# Side-chain substitutions in a minibinder against phosphoglycolate phosphatase

The target is phosphoglycolate phosphatase from Lachnospiraceae.

Target sequence: MRYTHMFFDLDGTLTQSEFGIIKAASYALSKFGIEEPDRAKLLRFIGPPLYYSFDKYYGVPQARLDEAVDYFREKYDNEGYKDAPVFDGMMQVLADLKKAGADLTIVTSKPEYMADKVVKHSGLDEHFMRIVGPDMEMTSPDKADLIRRAILVTGADPVQAVMVGDRHYDIDGAVRAGVDSIGVLYGYGTEDELRKAGATYLAETVHDIYRIVTEA

Starting binder: MRRMSEFSSNLEANLQYALDFVDAGLATEEDIREYFKEVYDRAGDNEEEKEIVKWMLEVTLARLARR

Co-folded model of the target and the binder:
């Protein structure tokens, strides 16, 4: 086993969160009389702040942006967050990594209490020892800060830790925190962004995560 | 406060963090500009993301000015 401690991002790395996001976006838009049947256009809600997406993609007036965001959050917080299936094969990979001796931590910019609900609903709490995310108001969501906190909480040697993520934020955060990284290509980021951020490894499939840390 | 949203993206989290500091009276214009410069630089050559971060800066500065 190459690493003793593995840090995983949640959305786009462990869970396919786009389904719940699209559902909430469609719901909110319908309250403004906007029907958006094009899935590709709805996927633009993944990444930007909600205010930006409603303003720039759909022209919701400034005075009504709070209303749009409230509708989105109403649907997402009550229902949509549950529509985030774990990537196929991931539960088995996590089980195999634990059997190989890895300590598994979720490291996410999502507030910890919200991440806890997703993790418990999906069954990921069976495999992960803890969640590290913003846990109080005005806690930094920066991935380097969160990774440093995961190192502190676990007592990991940084050279024996690896960050697994799907976006440049995960990779750049790992670089700034002094840990290796695995950029996953099955998530929401591009191969180009992950390489340019300095990913140590790239995983094309969920199983490649296991292969990289047991064979490298 | 009623901020019980399950939704969060990296840019949403960065925006909310900055706005929380402004609302608490804990950030200057210089703090906000410095914070978003770091977020902007981390976007690398992703021009769309850079445009989003510029928008986030403008929104945050406008909120600061209304205090």
């Amino acid at each position: 086993m190459r690493y003793t401690h593995m840090f995983f991002d949640l959305d786009g790395t462990l869970t396919q969160s786009e389904f719940g996001i699209i559902k909430a976006a469609s719901y909110a838009l319908s309250k403004f009389g906007i029907e958006e049947p094009d899935r590709a256009k709805l996927l633009r809600f993944i990444g930007p702040p909600l205010y930006y997406s409603f303003d720039k993609y759909y022209g919701v007036p400034q005075a009504r942006l709070d209303e749009a965001v409230d509708y989105f959050r109403e649907k997402y917080d009550n229902e949509g967050y549950k529509d985030a299936p774990v990537f196929d094969g991931m539960m088995q990979v996590l089980a195999d990594l634990k059997k190989a001796g890895a300590d598994l931590t979720i490291v996410t910019s999502k507030p910890e209490y919200m991440a806890d609900k997703v993790v418990k609903h999906s069954g990921l709490d069976e495999h992960f020892m803890r969640i590290v995310g913003p846990d109080m108001e005005m806690t930094s969501p920066d991935k380097a800060d969160l990774i440093r906190r995961a190192i502190l909480v676990t007592g990991a040697d940084p050279v024996q830790a690896v960050m697994v993520g799907d976006r440049h934020y995960d990779i750049d955060g790992a670089v700034r925190a002094g840990v290796d990284s695995i950029g996953v290509l099955y998530g929401y980021g591009t191969e180009d962004e992950l390489r340019k951020a300095g990913a140590t490894y790239l995983a094309e499939t969920v199983h490649d995560i296991y292969r990289i840390v047991t064979e490298a | 406060m009623r901020r019980m949203s399950e939704f969060s993206s990296n840019l949403e989290a960065n925006l909310q963090y900055a706005l929380d500091f402004v609302d608490a009276g804990l950030a200057t214009e210089e703090d906000i500009r410095e914070y978003f410069k770091e977020v902007y630089d981390r976007a690398g050559d992703n021009e769309e993301e850079k445009e989003i971060v510029k928008w986030m800066l403008e929104v945050t500065l406008a909120r600061l000015a209304r205090r």

All structures and binding effects described here are computed predictions, not measurements.

1. After Ser8→Thr and Glu12→Asp, the predicted affinity is higher. In the loop before the binder's first helix, Ser8 only grazes the target, whereas Thr8 rests against target Ile46 and Leu50 and hydrogen bonds to the Gly47 backbone. Asp12 keeps the glutamate's salt bridge to target Arg73 and hydrogen bond to the Leu50 backbone, and adds packing against Leu50. The pose shifts, and neither substitution can take sole credit. This mutant becomes the current lead.

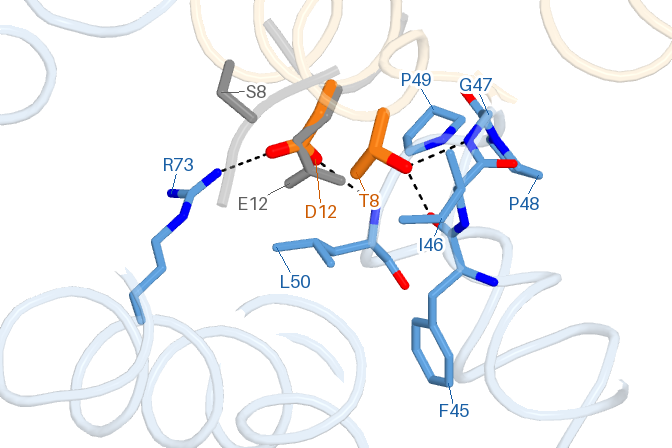
Ser8→Thr and Glu12→Asp near target Gly47, Leu50 and Arg73, with the old binder laid onto the new pose, old side chains gray, new ones orange and target residues blue. Here and below, any dashes link polar atoms that lie close in one sampled model; the text counts only contacts that most of the models share.

2. Asn10→Tyr with Gln16→Leu makes predicted binding weaker. Both lie in the binder's first helix. Tyr10 stays against target Tyr169 and reaches Lys143, but loses the hydrogen bond to Ser109. Leu16 cannot replace the glutamine's hydrogen bond to target Arg73. The pose moves, and the added nonpolar surface apparently fails to repay the lost polar contacts.

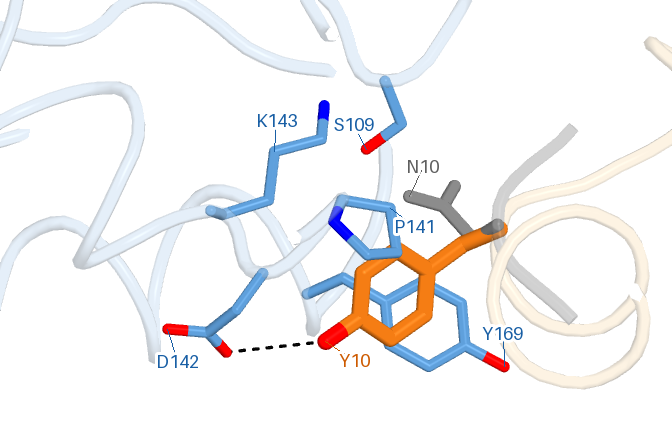
Asn10→Tyr beside target Ser109, Lys143 and Tyr169.

3. Bottom line on Glu6→Asp with Ala13→Asn: poorer predicted binding. In the current lead, loop residue Glu6 hydrogen bonds to the backbone of target Asp11, while sitting near the like charges of Asp9, Asp11 and Asp170. The shorter Asp6 has no lasting contact. Asn13 keeps the alanine's contact with target Pro141 and adds a hydrogen bond to the Ser109 backbone. These mixed changes do not clearly explain the decline.

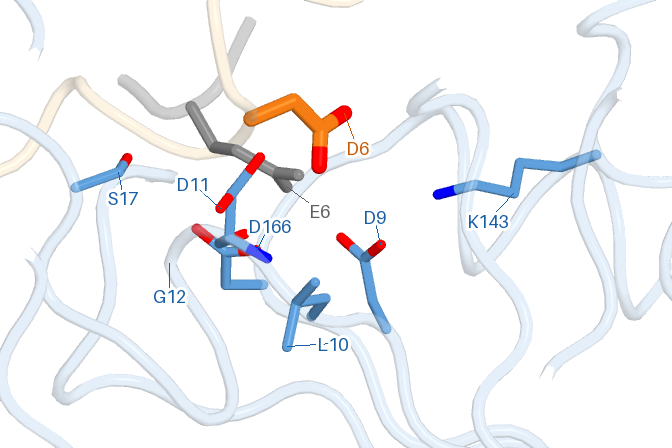
Glu6→Asp near target Asp9, Asp11 and Asp166.

4. The interaction made by the Thr8→Arg, Met56→Phe mutant is predicted to lose much of the current lead's strength. Arg8 hydrogen bonds to the backbone of target Phe45 and Pro48, but gives up Gly47 and Leu50. In the binder's third helix, Phe56 meets target Tyr51 instead of Pro49. Binder Leu11, Asp12 and Leu15 also lose contacts, suggesting that the larger side chains disturb the fit along this stretch.

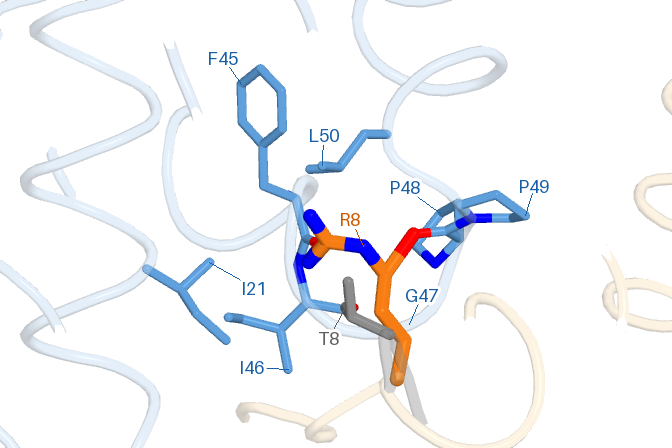
Thr8→Arg along target residues Phe45 to Leu50.

5. Carrying Phe7→Trp and Ser9→Gln, the binder is predicted to be greatly impaired relative to the current lead. Loop residue Phe7 lies against target Gly47, Arg167 and Tyr169, and Trp7 keeps only Gly47. Position 9 makes just glancing contact with either side chain. The pose shifts and binder Ala24 leaves target Met138, so the extra bulk may be displacing the first helix.

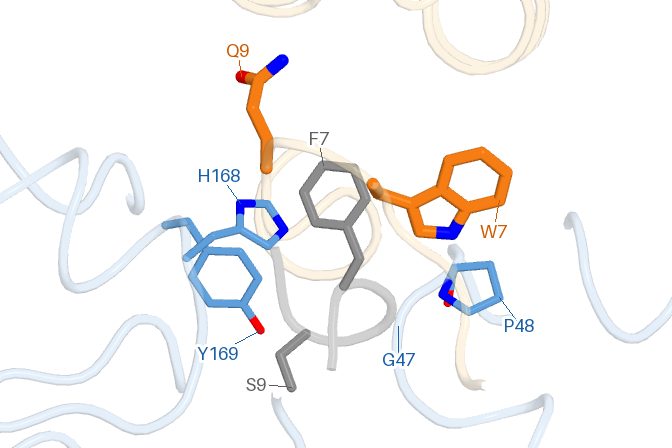
Phe7→Trp and Ser9→Gln near target Gly47, His168 and Tyr169, with the old binder laid onto the new pose.

6. After Ala13→Tyr and Leu15→Val, the binder is expected to bind far more loosely. Tyr13 extends the alanine's contact with target Pro141 to Ser109, Lys110 and Pro111, and the pose changes. Val15, also in the first helix, no longer reaches target Pro49 and Tyr51. Crowding at position 13, lost hydrophobic cover at 15, or both could be responsible.

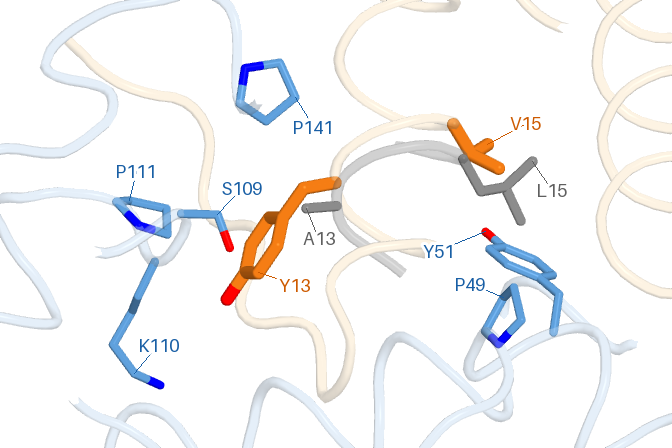
Ala13→Tyr and Leu15→Val with target Pro49, Tyr51, Pro111 and Pro141.

7. After Ser5→Met and Ile52→Leu, the predicted affinity is much lower. Loop residue Ser5 hydrogen bonds to target Arg167, while Met5 finds no stable partner. In the third helix, Leu52 keeps target Pro48 and Tyr52 but loses Pro49, a reminder that isomers need not fill the same space. The salt bridge from binder Asp45 to target Lys196 also disappears.

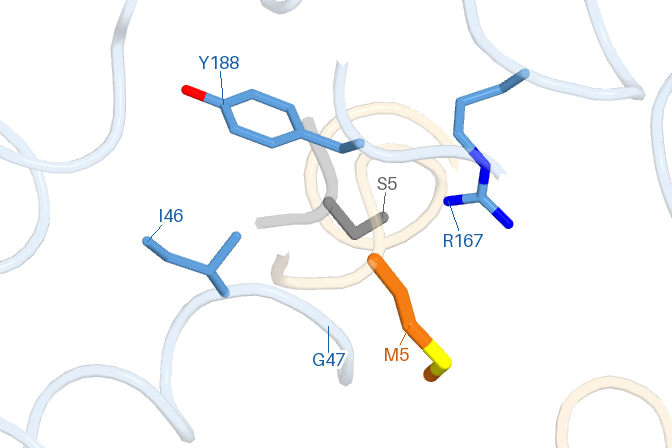
Ser5→Met near target Gly47 and Arg167.

8. Leu11→Val with Arg63→Lys makes predicted binding much weaker. In the first helix, Val11 still touches target Pro49 and Tyr169, though with less nonpolar surface to offer. In the third, Arg63 hydrogen bonds to target Tyr51 and forms a salt bridge with Asp66, and Lys63 holds neither. Charge alone seems insufficient here, although the smaller valine may share the blame.

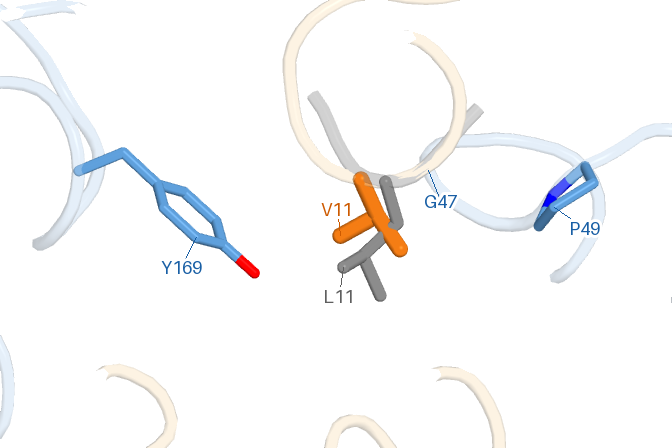
Leu11→Val with target Gly47, Pro49 and Tyr169.

9. Bottom line on Tyr17→Trp with Asp20→Phe: poorer predicted binding. Tyr17, in the first helix, lies along the target loop from Met138 to Pro141. Trp17 loses Met138, while Phe20 meets Glu137 and Met138, which Asp20 hardly engages. The pose shifts, and binder Ala24 and Leu26 come off Met138. The new rings seem to displace existing packing.

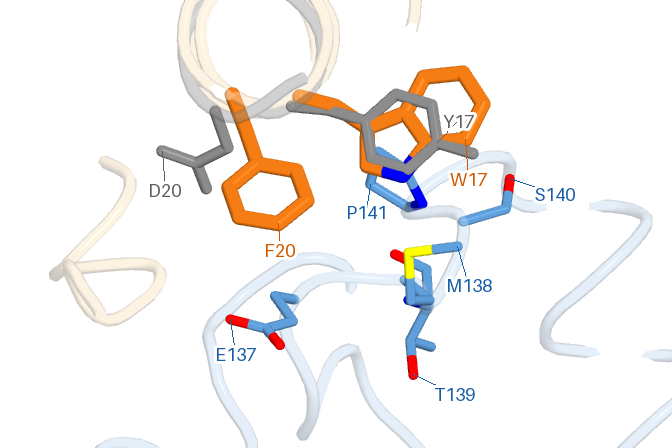
Tyr17→Trp and Asp20→Phe along target residues Glu137 to Pro141.

10. The interaction made by the Arg2→Phe, Thr8→Phe mutant loses predicted strength against the current lead. Position 2, near the binder's N terminus, contributes little contact either way. Phe8 settles among hydrophobic target residues Ile21, Leu50 and Phe72 but, like Arg8, loses the hydrogen bonds to Gly47. A compact side chain may suit this loop position better.

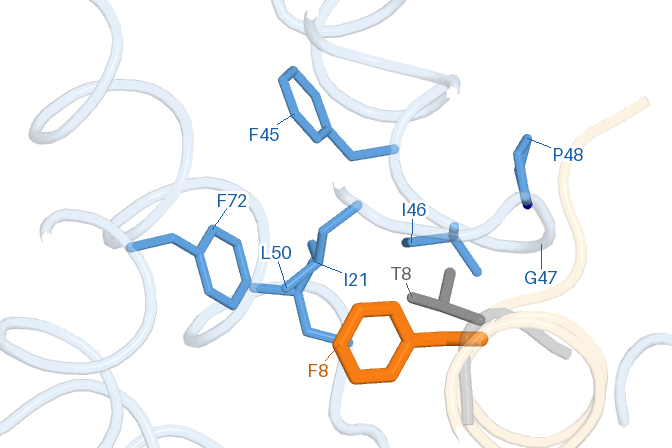
Thr8→Phe near target Ile21, Gly47, Leu50 and Phe72.

11. Carrying Ser5→Gln and Glu49→Tyr, the binder is predicted to be severely impaired relative to the current lead. Ser5 hydrogen bonds to target Arg167, and Glu49, in the third helix, to His168 and Tyr169. Disrupting these polar links is a plausible cause, but the mutant cannot be placed reliably on the target, so its contacts are unknown.

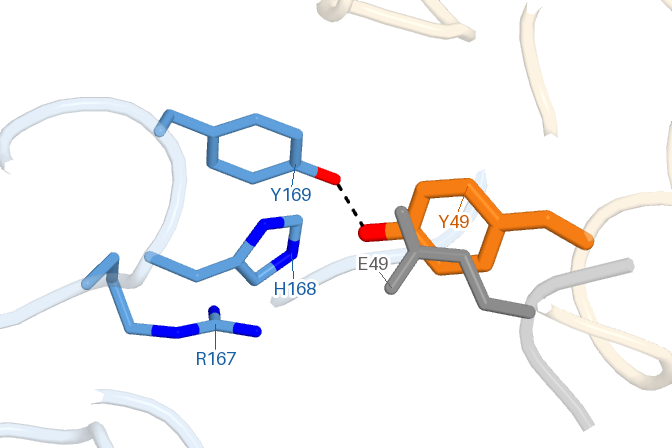
Glu49→Tyr with target Arg167, His168 and Tyr169.

12. After Glu6→Ser and Val59→Tyr, the binder is predicted to bind more tightly. Val59, in the third helix, has no consistent contact, whereas Tyr59 reaches target Tyr51, Gln62 and Leu65. The pose shifts, and binder Trp55 also gains Leu65. Ser6 merely brushes target Leu50 and Phe72, and removes a negative charge from beside the target's aspartates. New packing and reduced repulsion may both help, though Asp6 also left those aspartates and its mutant fared worse. This mutant becomes the current lead.

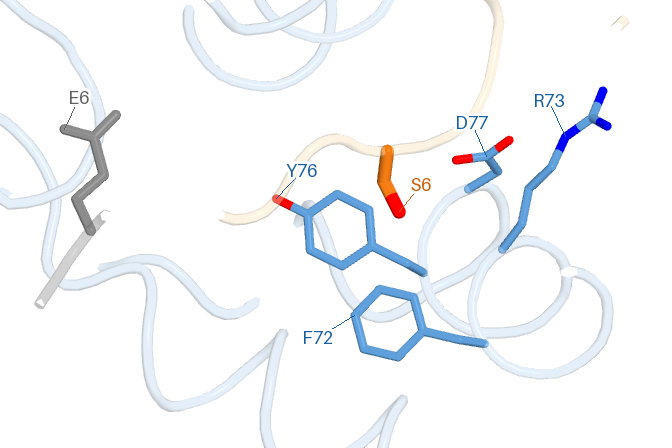
Glu6→Ser near target Phe72, Arg73, Tyr76 and Asp77, with the old binder laid onto the new pose.

13. After Asp12→Tyr and Tyr59→Ile, the predicted affinity is much lower. Tyr12 stays against target Pro49 and Leu50, but trades the hydrogen bond to the Leu50 backbone for one to Arg73. Ile59 retains only target Gln62, losing Tyr51 and Leu65. Either loss could matter, and a new salt bridge from binder Glu49 to target Arg167 does not compensate.

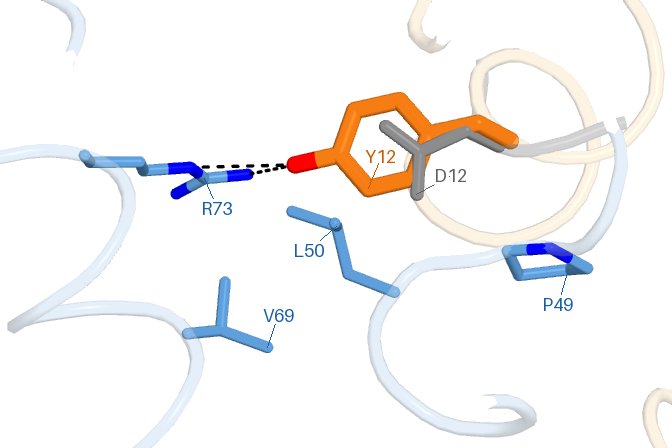
Asp12→Tyr with target Pro49, Leu50 and Arg73.

14. Phe7→Leu with Asp12→Tyr makes predicted binding much weaker. In the current lead, Phe7 only skims the target. As the pose shifts, Leu7 gains contact with target Gly47 and Pro48 and a backbone hydrogen bond to Arg167. Tyr12 again loses the bond to the Leu50 backbone. Its presence in both this mutant and the previous one casts suspicion on it, though it is never tested alone.

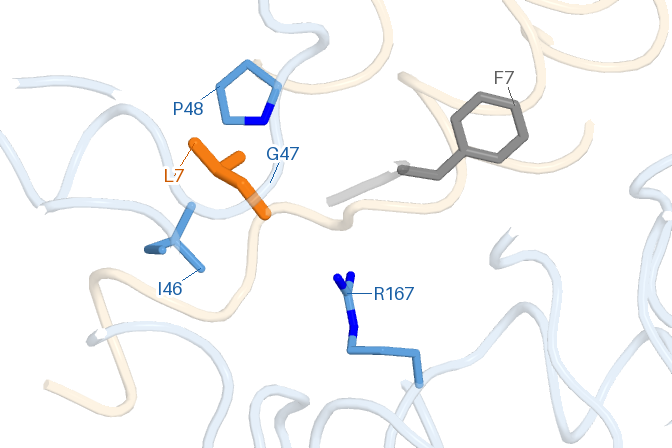
Phe7→Leu near target Gly47, Pro48 and Arg167, with the old binder laid onto the new pose.

15. Bottom line on Phe7→Tyr with Tyr59→Phe: predicted binding is essentially unaffected. Tyr7, like Phe7, makes only slight contact with target Lys110. Phe59 keeps target Tyr51 and Leu65 but loses Gln62, and binder Trp55 slips off Leu65. This suggests that the ring at position 59 matters more than its hydroxyl. The current lead stays.

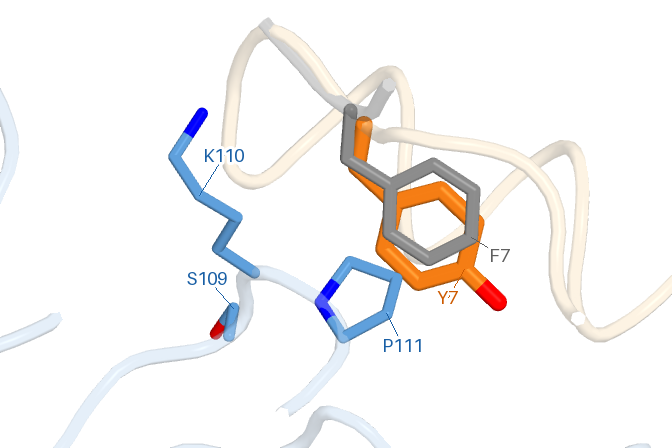
Phe7→Tyr near target Ser109, Lys110 and Pro111.

The best design overall is mutant 12, carrying Glu6→Ser, Ser8→Thr, Glu12→Asp and Val59→Tyr. Its interface is modelled with confidence, and it is predicted to bind far better than the starting binder.

Final binder: MRRMSSFTSNLDANLQYALDFVDAGLATEEDIREYFKEVYDRAGDNEEEKEIVKWMLEYTLARLARR

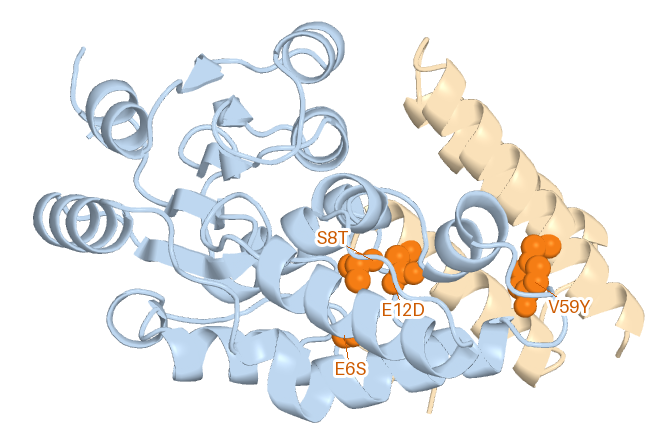
The whole final complex, with the target pale blue, the binder pale orange and side chains that differ from the start as orange spheres.

Because the substitutions come in pairs, preferences at single positions are inferences. The predictions favor close hydrophobic cover of target Pro48 to Tyr52 by binder Leu11, Leu15, Leu19, Ile52, Trp55 and Met56, extended toward target Leu65 by an aromatic ring at 59. They favor a compact threonine at binder position 8 and an aspartate at 12 that accepts a hydrogen bond from the target's Leu50 backbone. Against the target loop from Met138 to Pro141, they favor a small Ala13 alongside Tyr17.

The favored polar links join binder Asn10 to target Ser109, binder Glu49 to target His168 and Tyr169, and binder Arg63 to target Asp66. Small, neutral serines appear to suit binder positions 5, 6 and 9. The predictions argue against bulky side chains at binder positions 8, 10, 12 and 13, shorter ones at 11 and 15, and even conservative swaps that give up an established contact.